# Designing a minibinder for a bacterial NUDIX domain protein

The target, a bacterial NUDIX domain protein: MKFSLLQFPHMDDRIHTVGCVAFKDKSALLVLHGESAQHLTGVWGLPGGRLDEGEDLLDAAAREFEEETGLAADKSTMVKLPTIYQGDIKRKSGEILKTFWNVFLVKDFAGELRGSDETVPQWVPIEHVSKLANLLPNTENAILEALPLFQS

The starting binder, 89 residues long: QNALDFLRKFIVEFQKESLKFAAKIIAEGGGSGEAKAAAKAYLKKAKKYTKKFEALSKRYSALGENLSQEKQDELKAEMLKLMAQFMSE

Folding the sequences together gives this model.
Amino acid sequence: MKFSLLQFPHMDDRIHTVGCVAFKDKSALLVLHGESAQHLTGVWGLPGGRLDEGEDLLDAAAREFEEETGLAADKSTMVKLPTIYQGDIKRKSGEILKTFWNVFLVKDFAGELRGSDETVPQWVPIEHVSKLANLLPNTENAILEALPLFQS
Amino acid sequence: QNALDFLRKFIVEFQKESLKFAAKIIAEGGGSGEAKAAAKAYLKKAKKYTKKFEALSKRYSALGENLSQEKQDELKAEMLKLMAQFMSE
Repeated sequence: MKFSLLQFPHMDDRIHTVGCVAFKDKSALLVLHGESAQHLTGVWGLPGGRLDEGEDLLDAAAREFEEETGLAADKSTMVKLPTIYQGDIKRKSGEILKTFWNVFLVKDFAGELRGSDETVPQWVPIEHVSKLANLLPNTENAILEALPLFQS
Repeated sequence: QNALDFLRKFIVEFQKESLKFAAKIIAEGGGSGEAKAAAKAYLKKAKKYTKKFEALSKRYSALGENLSQEKQDELKAEMLKLMAQFMSE
């Protein structure tokens, strides 16, 4: 590559974001986006979001998990999925958010589900996830990648 | 985006993680005969489901490597269903 003087038009300006997969029995924890959310109303996804300034990926994932679901993740049991997913996500503003999505399996957690105006957490049987009307990109792939890790 | 490629990678990871879990069963049981028997039973179940995932791969690849979006969605739904069954058994 030569180099510093060329701008490649295919260079991504993607930001790093995080997501969380948690299981209970045969259900996965999803969030339904409401009227106050930046994602489209009625879209399902995994708990997650952007990093705060100076935050590492693990800390961001644990924080977003608790903020969106009310559950406190045990960070010592969290496992980063090997795949970093790329997403182009259309937001209510019309913005296309371009991401490197870093997903963690949350093996252990405590507390009670608590929703908000922005998101409503819900346990969804994994065999029903594909029937949800709208899913954010890579939601099914992240759940599938996490399932073998959850068993072990 | 290619659901067939995803499934092929998933099968490799499923097998790898199944072997790790069987080793964990043995280690946590101190290498006992009971722990080894439990690990063997787990691996027998994991092998049964590996074959189910491989059959799914064969069935969908017979349609061509560039599946329609409808067929990709169907394939992911079938994978989730098989994982639910594996977890229940």

The site centres on the target's helical residues Ile126, Leu144, Leu147 and Pro148, bordered by polar Lys26, Glu140, Asn141, Gln151 and Ser152. The binder meets it mainly with helices 1 and 3.

All structures here are predicted, and the binding verdicts are computed from them rather than measured. Each candidate makes substitutions in the running best binder, initially the starting design, and is compared with it.

## Phe6Ala

How would you characterise the impact of Phe6Ala on the bound state?

It is predicted to be strongly destabilised, and no reliable complex emerges. Phe6, in helix 1, rests against target Asn141 and Leu144. Alanine probably leaves that surface uncovered.

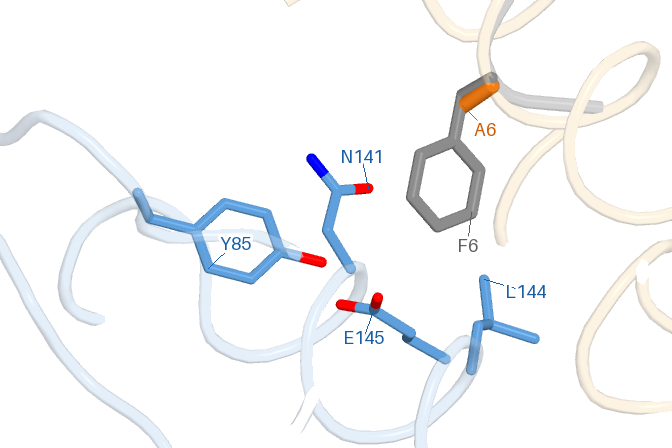
Phe6Ala is overlaid on the earlier pose near target Asn141 and Leu144, with the old side chain gray, the new one orange and target residues blue. Only one of the repeated predictions is pictured each time, with dashes for its possible hydrogen bonds; the description keeps to bonds found in a majority of the models.

## Leu80Val + Met87Arg

Is Leu80Val + Met87Arg neutral for binding?

No, it is predicted to be very detrimental, leaving the binder's placement uncertain. In helix 3, Leu80 contacts target Ile126, Glu140 and Leu144, while Met87 contacts target Lys26 and Leu147. Valine shortens the reach, and arginine may repel Lys26; either could be responsible.

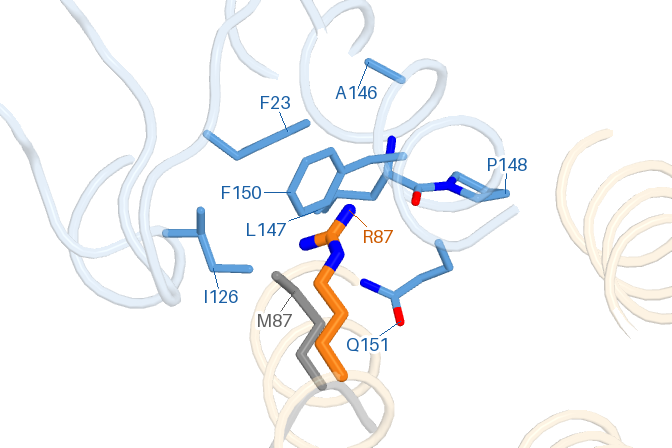
Met87Arg is overlaid on the earlier pose near target Leu147, Phe150 and Gln151.

## Gly33Asp

Is complex formation favoured or disfavoured by Gly33Asp?

Neither; predicted formation is about the same. Neither residue makes steady target contact from this helix 2 position. Binder Tyr42 gains a hydrogen bond to target Gln151 without evident benefit, and the starting design stays.

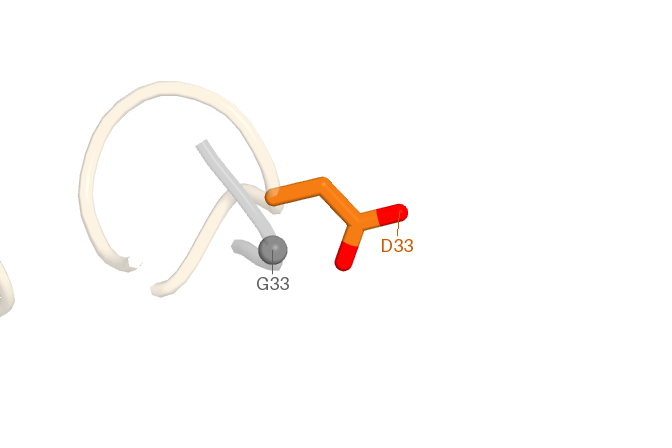
Gly33Asp is shown with no target residue close enough to draw.

## Phe21Ser + Met87Ser

Does Phe21Ser + Met87Ser hurt binding?

Yes, predicted binding suffers greatly, with no dependable docking. Phe21, in helix 1, lies against target Gln151 and Ser152, and Met87 against target Lys26 and Leu147. Small, polar serines plausibly give up too much contact, though their effects cannot be separated.

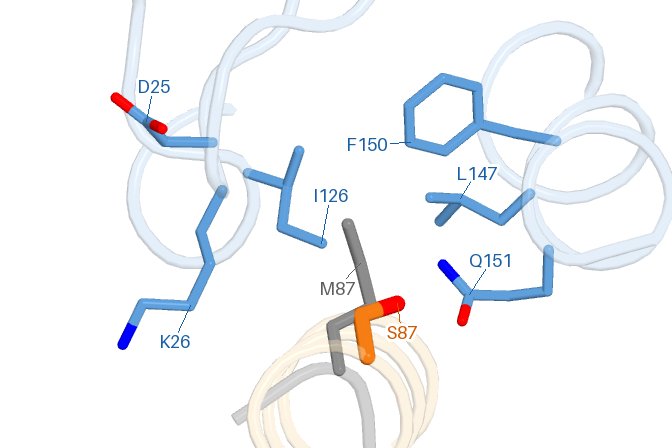
Met87Ser is overlaid on the earlier pose near target Lys26 and Leu147.

## Glu17His + Leu80Thr

Would Glu17His + Leu80Thr leave binding unaffected?

No, predicted binding drops sharply, and the complex is unresolved. Glu17, in helix 1, touches target Pro148 and Leu149 and hydrogen-bonds to Ser152. Histidine may not reproduce that bond, while threonine shrinks the binder's hydrophobic contact at 80.

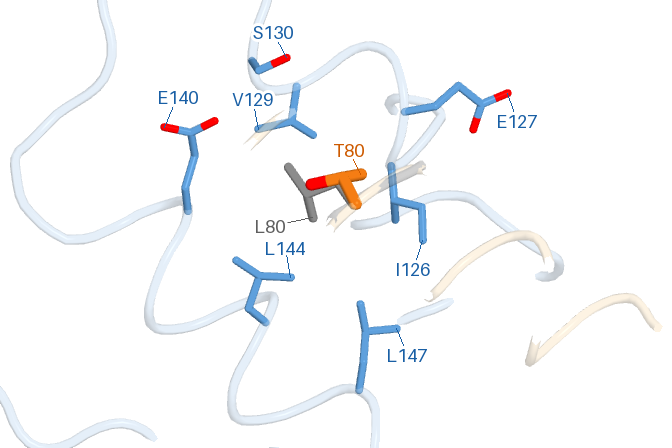
Leu80Thr is overlaid on the earlier pose near target Ile126, Glu140 and Leu144.

## Leu80Thr

True or false: with Leu80Thr alone, the binder no longer binds as well as the running best.

True, it is predicted to bind far less well, again without a trustworthy arrangement. Threonine seems too short and polar to replace leucine against target Ile126 and Leu144. Since this substitution suffices for a large loss, the effect of Glu17His remains unknown.

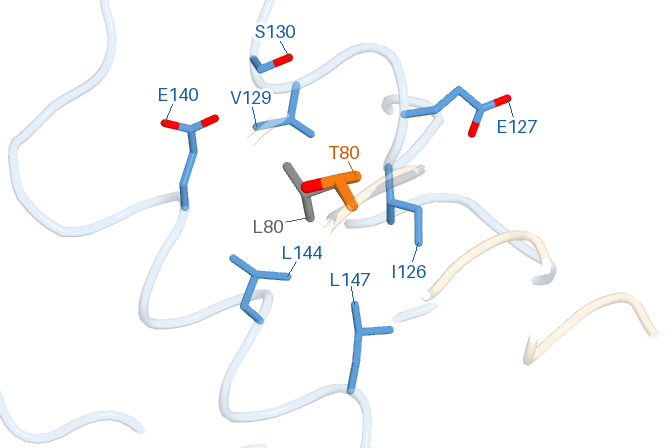
Leu80Thr is overlaid on the earlier pose near target Ile126, Leu144 and Leu147.

## Lys24Arg + Tyr42Phe

How does Lys24Arg + Tyr42Phe affect the bound state?

It is predicted to be greatly destabilised, with no convincing placement. Lys24 in helix 1 only grazes target Ser152, and Tyr42 in helix 2 only grazes target Gln151. Phenylalanine lacks tyrosine's hydrogen-bonding hydroxyl, but such light contacts do not explain a loss this large.

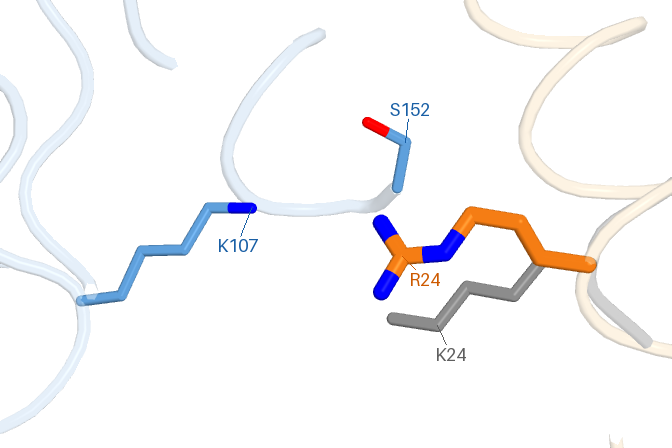
Lys24Arg is overlaid on the earlier pose near target Lys107 and Ser152.

## Phe10Val + Ala84Met

Is Phe10Val + Ala84Met a neutral change?

No, it is expected to be highly detrimental. In helix 1, Phe10 covers target Leu144 and Pro148, whereas valine just brushes Leu144. In helix 3, Met84 extends alanine's contact with target Ile126 to Lys26 and Leu147, while binder Met87 loses Lys26. Lost aromatic coverage or crowding at 84 may outweigh the added contacts.

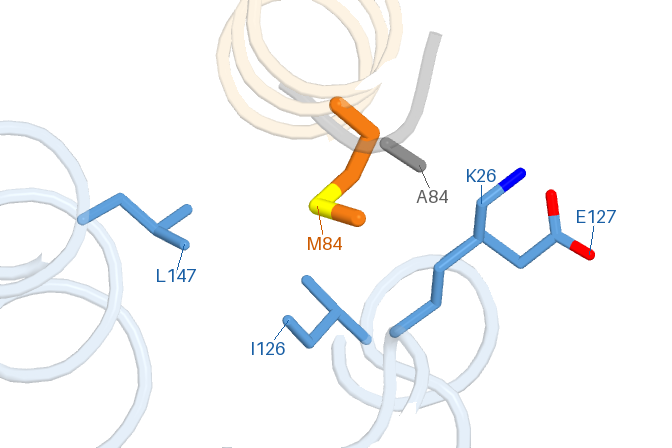
Ala84Met is shown with target Lys26, Ile126, Glu127 and Leu147.

## Phe6Ser + Met87His

Does Phe6Ser + Met87His favour or disfavour complex formation?

Formation is strongly disfavoured in the prediction, which settles on no clear complex. Serine probably exposes target Leu144, as alanine would, and histidine is more polar and less flexible than methionine beside target Leu147. Either may contribute.

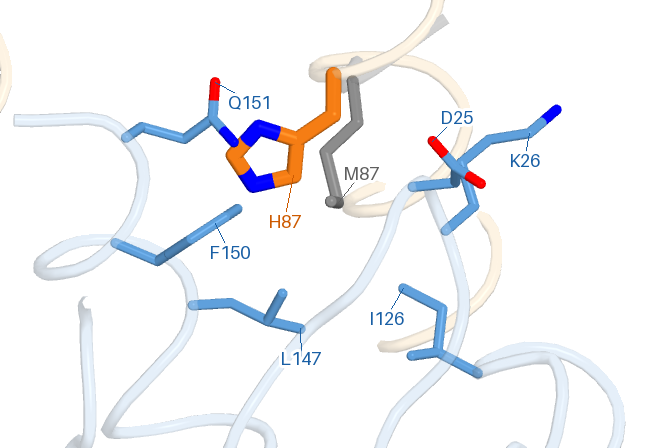
Met87His is overlaid on the earlier pose near target Lys26 and Leu147.

## Leu7Ile

Does Leu7Ile hurt binding?

No, it is predicted to help, and this candidate becomes the running best. Neither side chain steadily contacts the target from this helix 1 position. Binder Tyr42 gains its hydrogen bond to target Gln151, but that also appears with neutral Gly33Asp, so the contacts leave the gain unexplained.

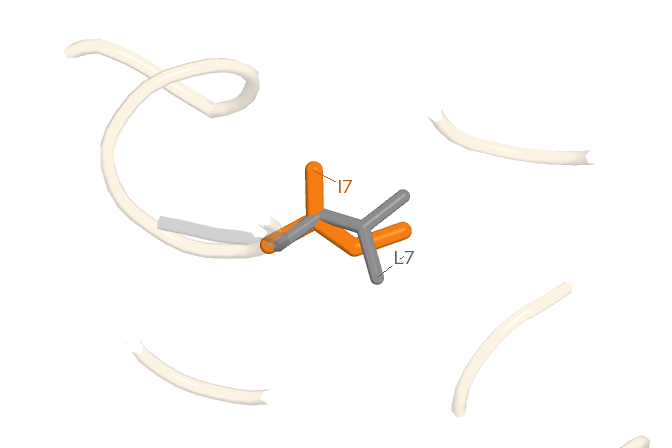
Leu7Ile is shown with no target residue within drawing range.

## Phe21Lys + Gln72Asn

Is it true that Phe21Lys + Gln72Asn leaves binding unaffected?

No, predicted binding rises, and both substitutions are carried forward. Phe21 rests on target Gln151, while lysine lightly touches Gln151 and Ser152. Position 72, in helix 3, makes no steady target contact before or after. Binder Ser18 gains a hydrogen bond to target Gln151, and binder Phe6 reaches target Glu145. Lysine may suit this polar edge, though neither substitution is isolated.

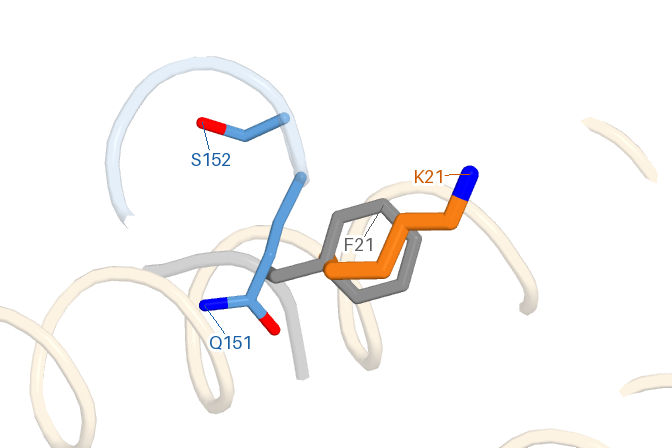
Phe21Lys is shown with target Gln151 and Ser152.

## Phe14Leu + Leu80Asn

True or false: with Phe14Leu + Leu80Asn, the binder binds less well than the running best.

True, modelled binding is far weaker, with no secure docking. Phe14, in helix 1, contacts target Gln151, which leucine may not reach. Asparagine puts a polar amide where Leu80 meets target Ile126 and Leu144. The threonine result makes position 80 a suspect, without clearing Phe14Leu.

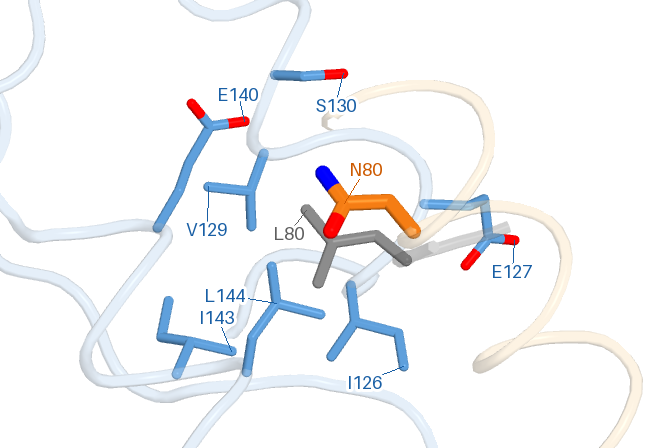
Leu80Asn is overlaid on the earlier pose near target Ile126, Ile143 and Leu144.

## Phe6Leu + Leu80Phe

What does Phe6Leu + Leu80Phe do to the bound state?

It is predicted to stabilise it, giving a new running best. Leu6 keeps target Asn141 and Leu144 but loses Glu145. Phe80 retains target Ile126 and Leu144 and adds Val129, Glu140, Ile143 and Leu147. The ring plausibly fills this largely hydrophobic pocket better, although the gain belongs to the pair.

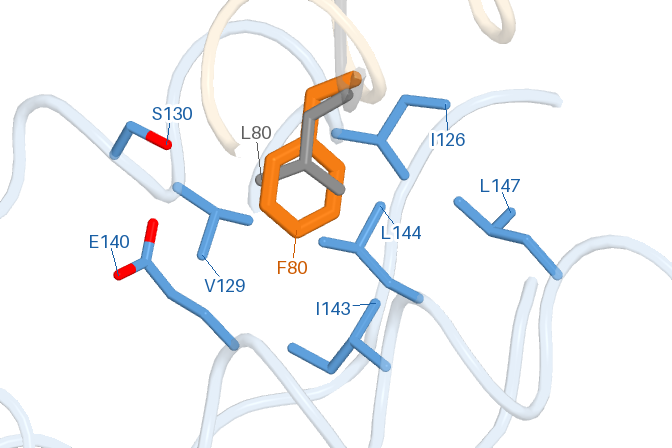
Leu80Phe is shown with target Ile126, Val129, Ile143, Leu144 and Leu147.

## Phe10Arg + Glu13Asp

Is Phe10Arg + Glu13Asp neutral as far as binding goes?

No, it is computed to be severely detrimental. Both helix 1 residues originally contact target Pro148. Arginine keeps that contact and reaches target Glu145, but the shorter aspartate scarcely meets Pro148. Binder Lys24 loses its hydrogen bond to the target's Ser152 backbone, and binder Phe80 loses target Leu147. Charge near Glu145 apparently cannot compensate, perhaps because proline suits an aromatic partner.

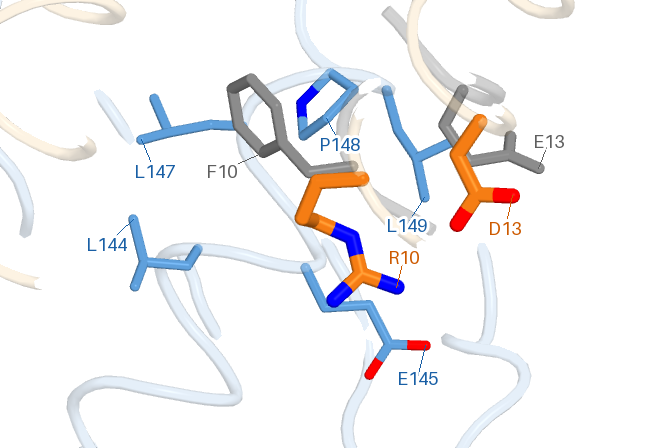
Phe10Arg + Glu13Asp is shown with target Glu145, Pro148 and Leu149.

## Phe80Val + Ser88Ala

Is complex formation favoured or disfavoured by Phe80Val + Ser88Ala?

It is heavily disfavoured in the prediction. Val80 touches target Ile126, Glu127 and Leu144 but gives up Val129, Glu140, Ile143 and Leu147. In helix 3, Ala88 cannot make serine's hydrogen bond to target Lys26, and binder Met83 and Ala84 lose target Ile126. An underfilled pocket and the missing bond may both matter.

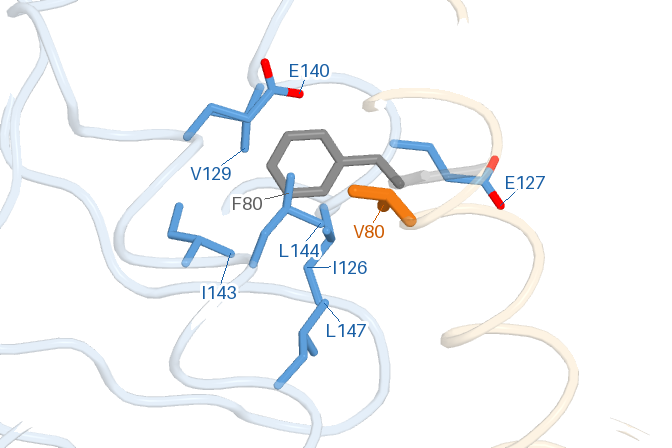
Phe80Val is shown with target Ile126, Val129, Ile143, Leu144 and Leu147.

## What this target wants

The overall best carries Phe6Leu + Leu7Ile + Phe21Lys + Gln72Asn + Leu80Phe. It is predicted to bind far better than the start, through a confidently modelled interface.

Its sequence: QNALDLIRKFIVEFQKESLKKAAKIIAEGGGSGEAKAAAKAYLKKAKKYTKKFEALSKRYSALGENLSQEKNDELKAEMFKLMAQFMSE

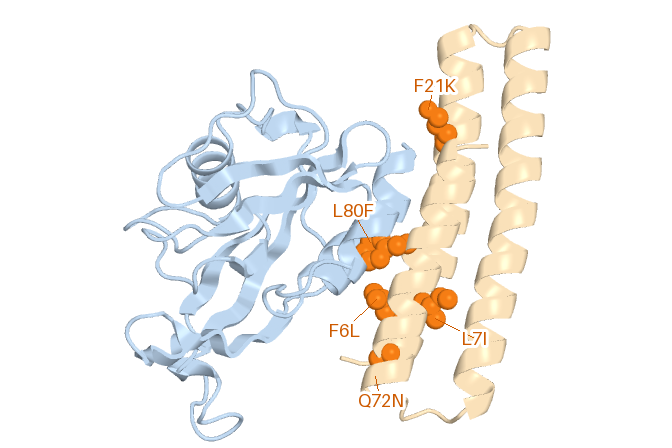
The final complex shows the target in pale blue, the binder in pale orange and side chains differing from the start as orange spheres.

The predictions favour a large hydrophobic side chain at binder position 80, with phenylalanine in the best design, set among target Ile126, Val129, Ile143, Leu144 and Leu147. Binder Met79 and Met83 extend that patch. Position 6 suits leucine or phenylalanine against target Leu144. Keeping Phe10 at target Pro148 and Met87 at target Lys26 and Phe150 also looks prudent, though both are changed only in pairs.

At the rim, the favoured design is polar. Binder Ser18 and Tyr42 hydrogen-bond to target Gln151, with Phe14 and Lys21 alongside. Binder Glu17 and Lys24 bond to target Ser152, binder Lys76 to target Asn141, and binder Ser88 to target Lys26.

The predictions argue most clearly against small or polar side chains at binder positions 6 and 80, and they counsel caution about trading hydrophobic coverage for charge at 10 or 87.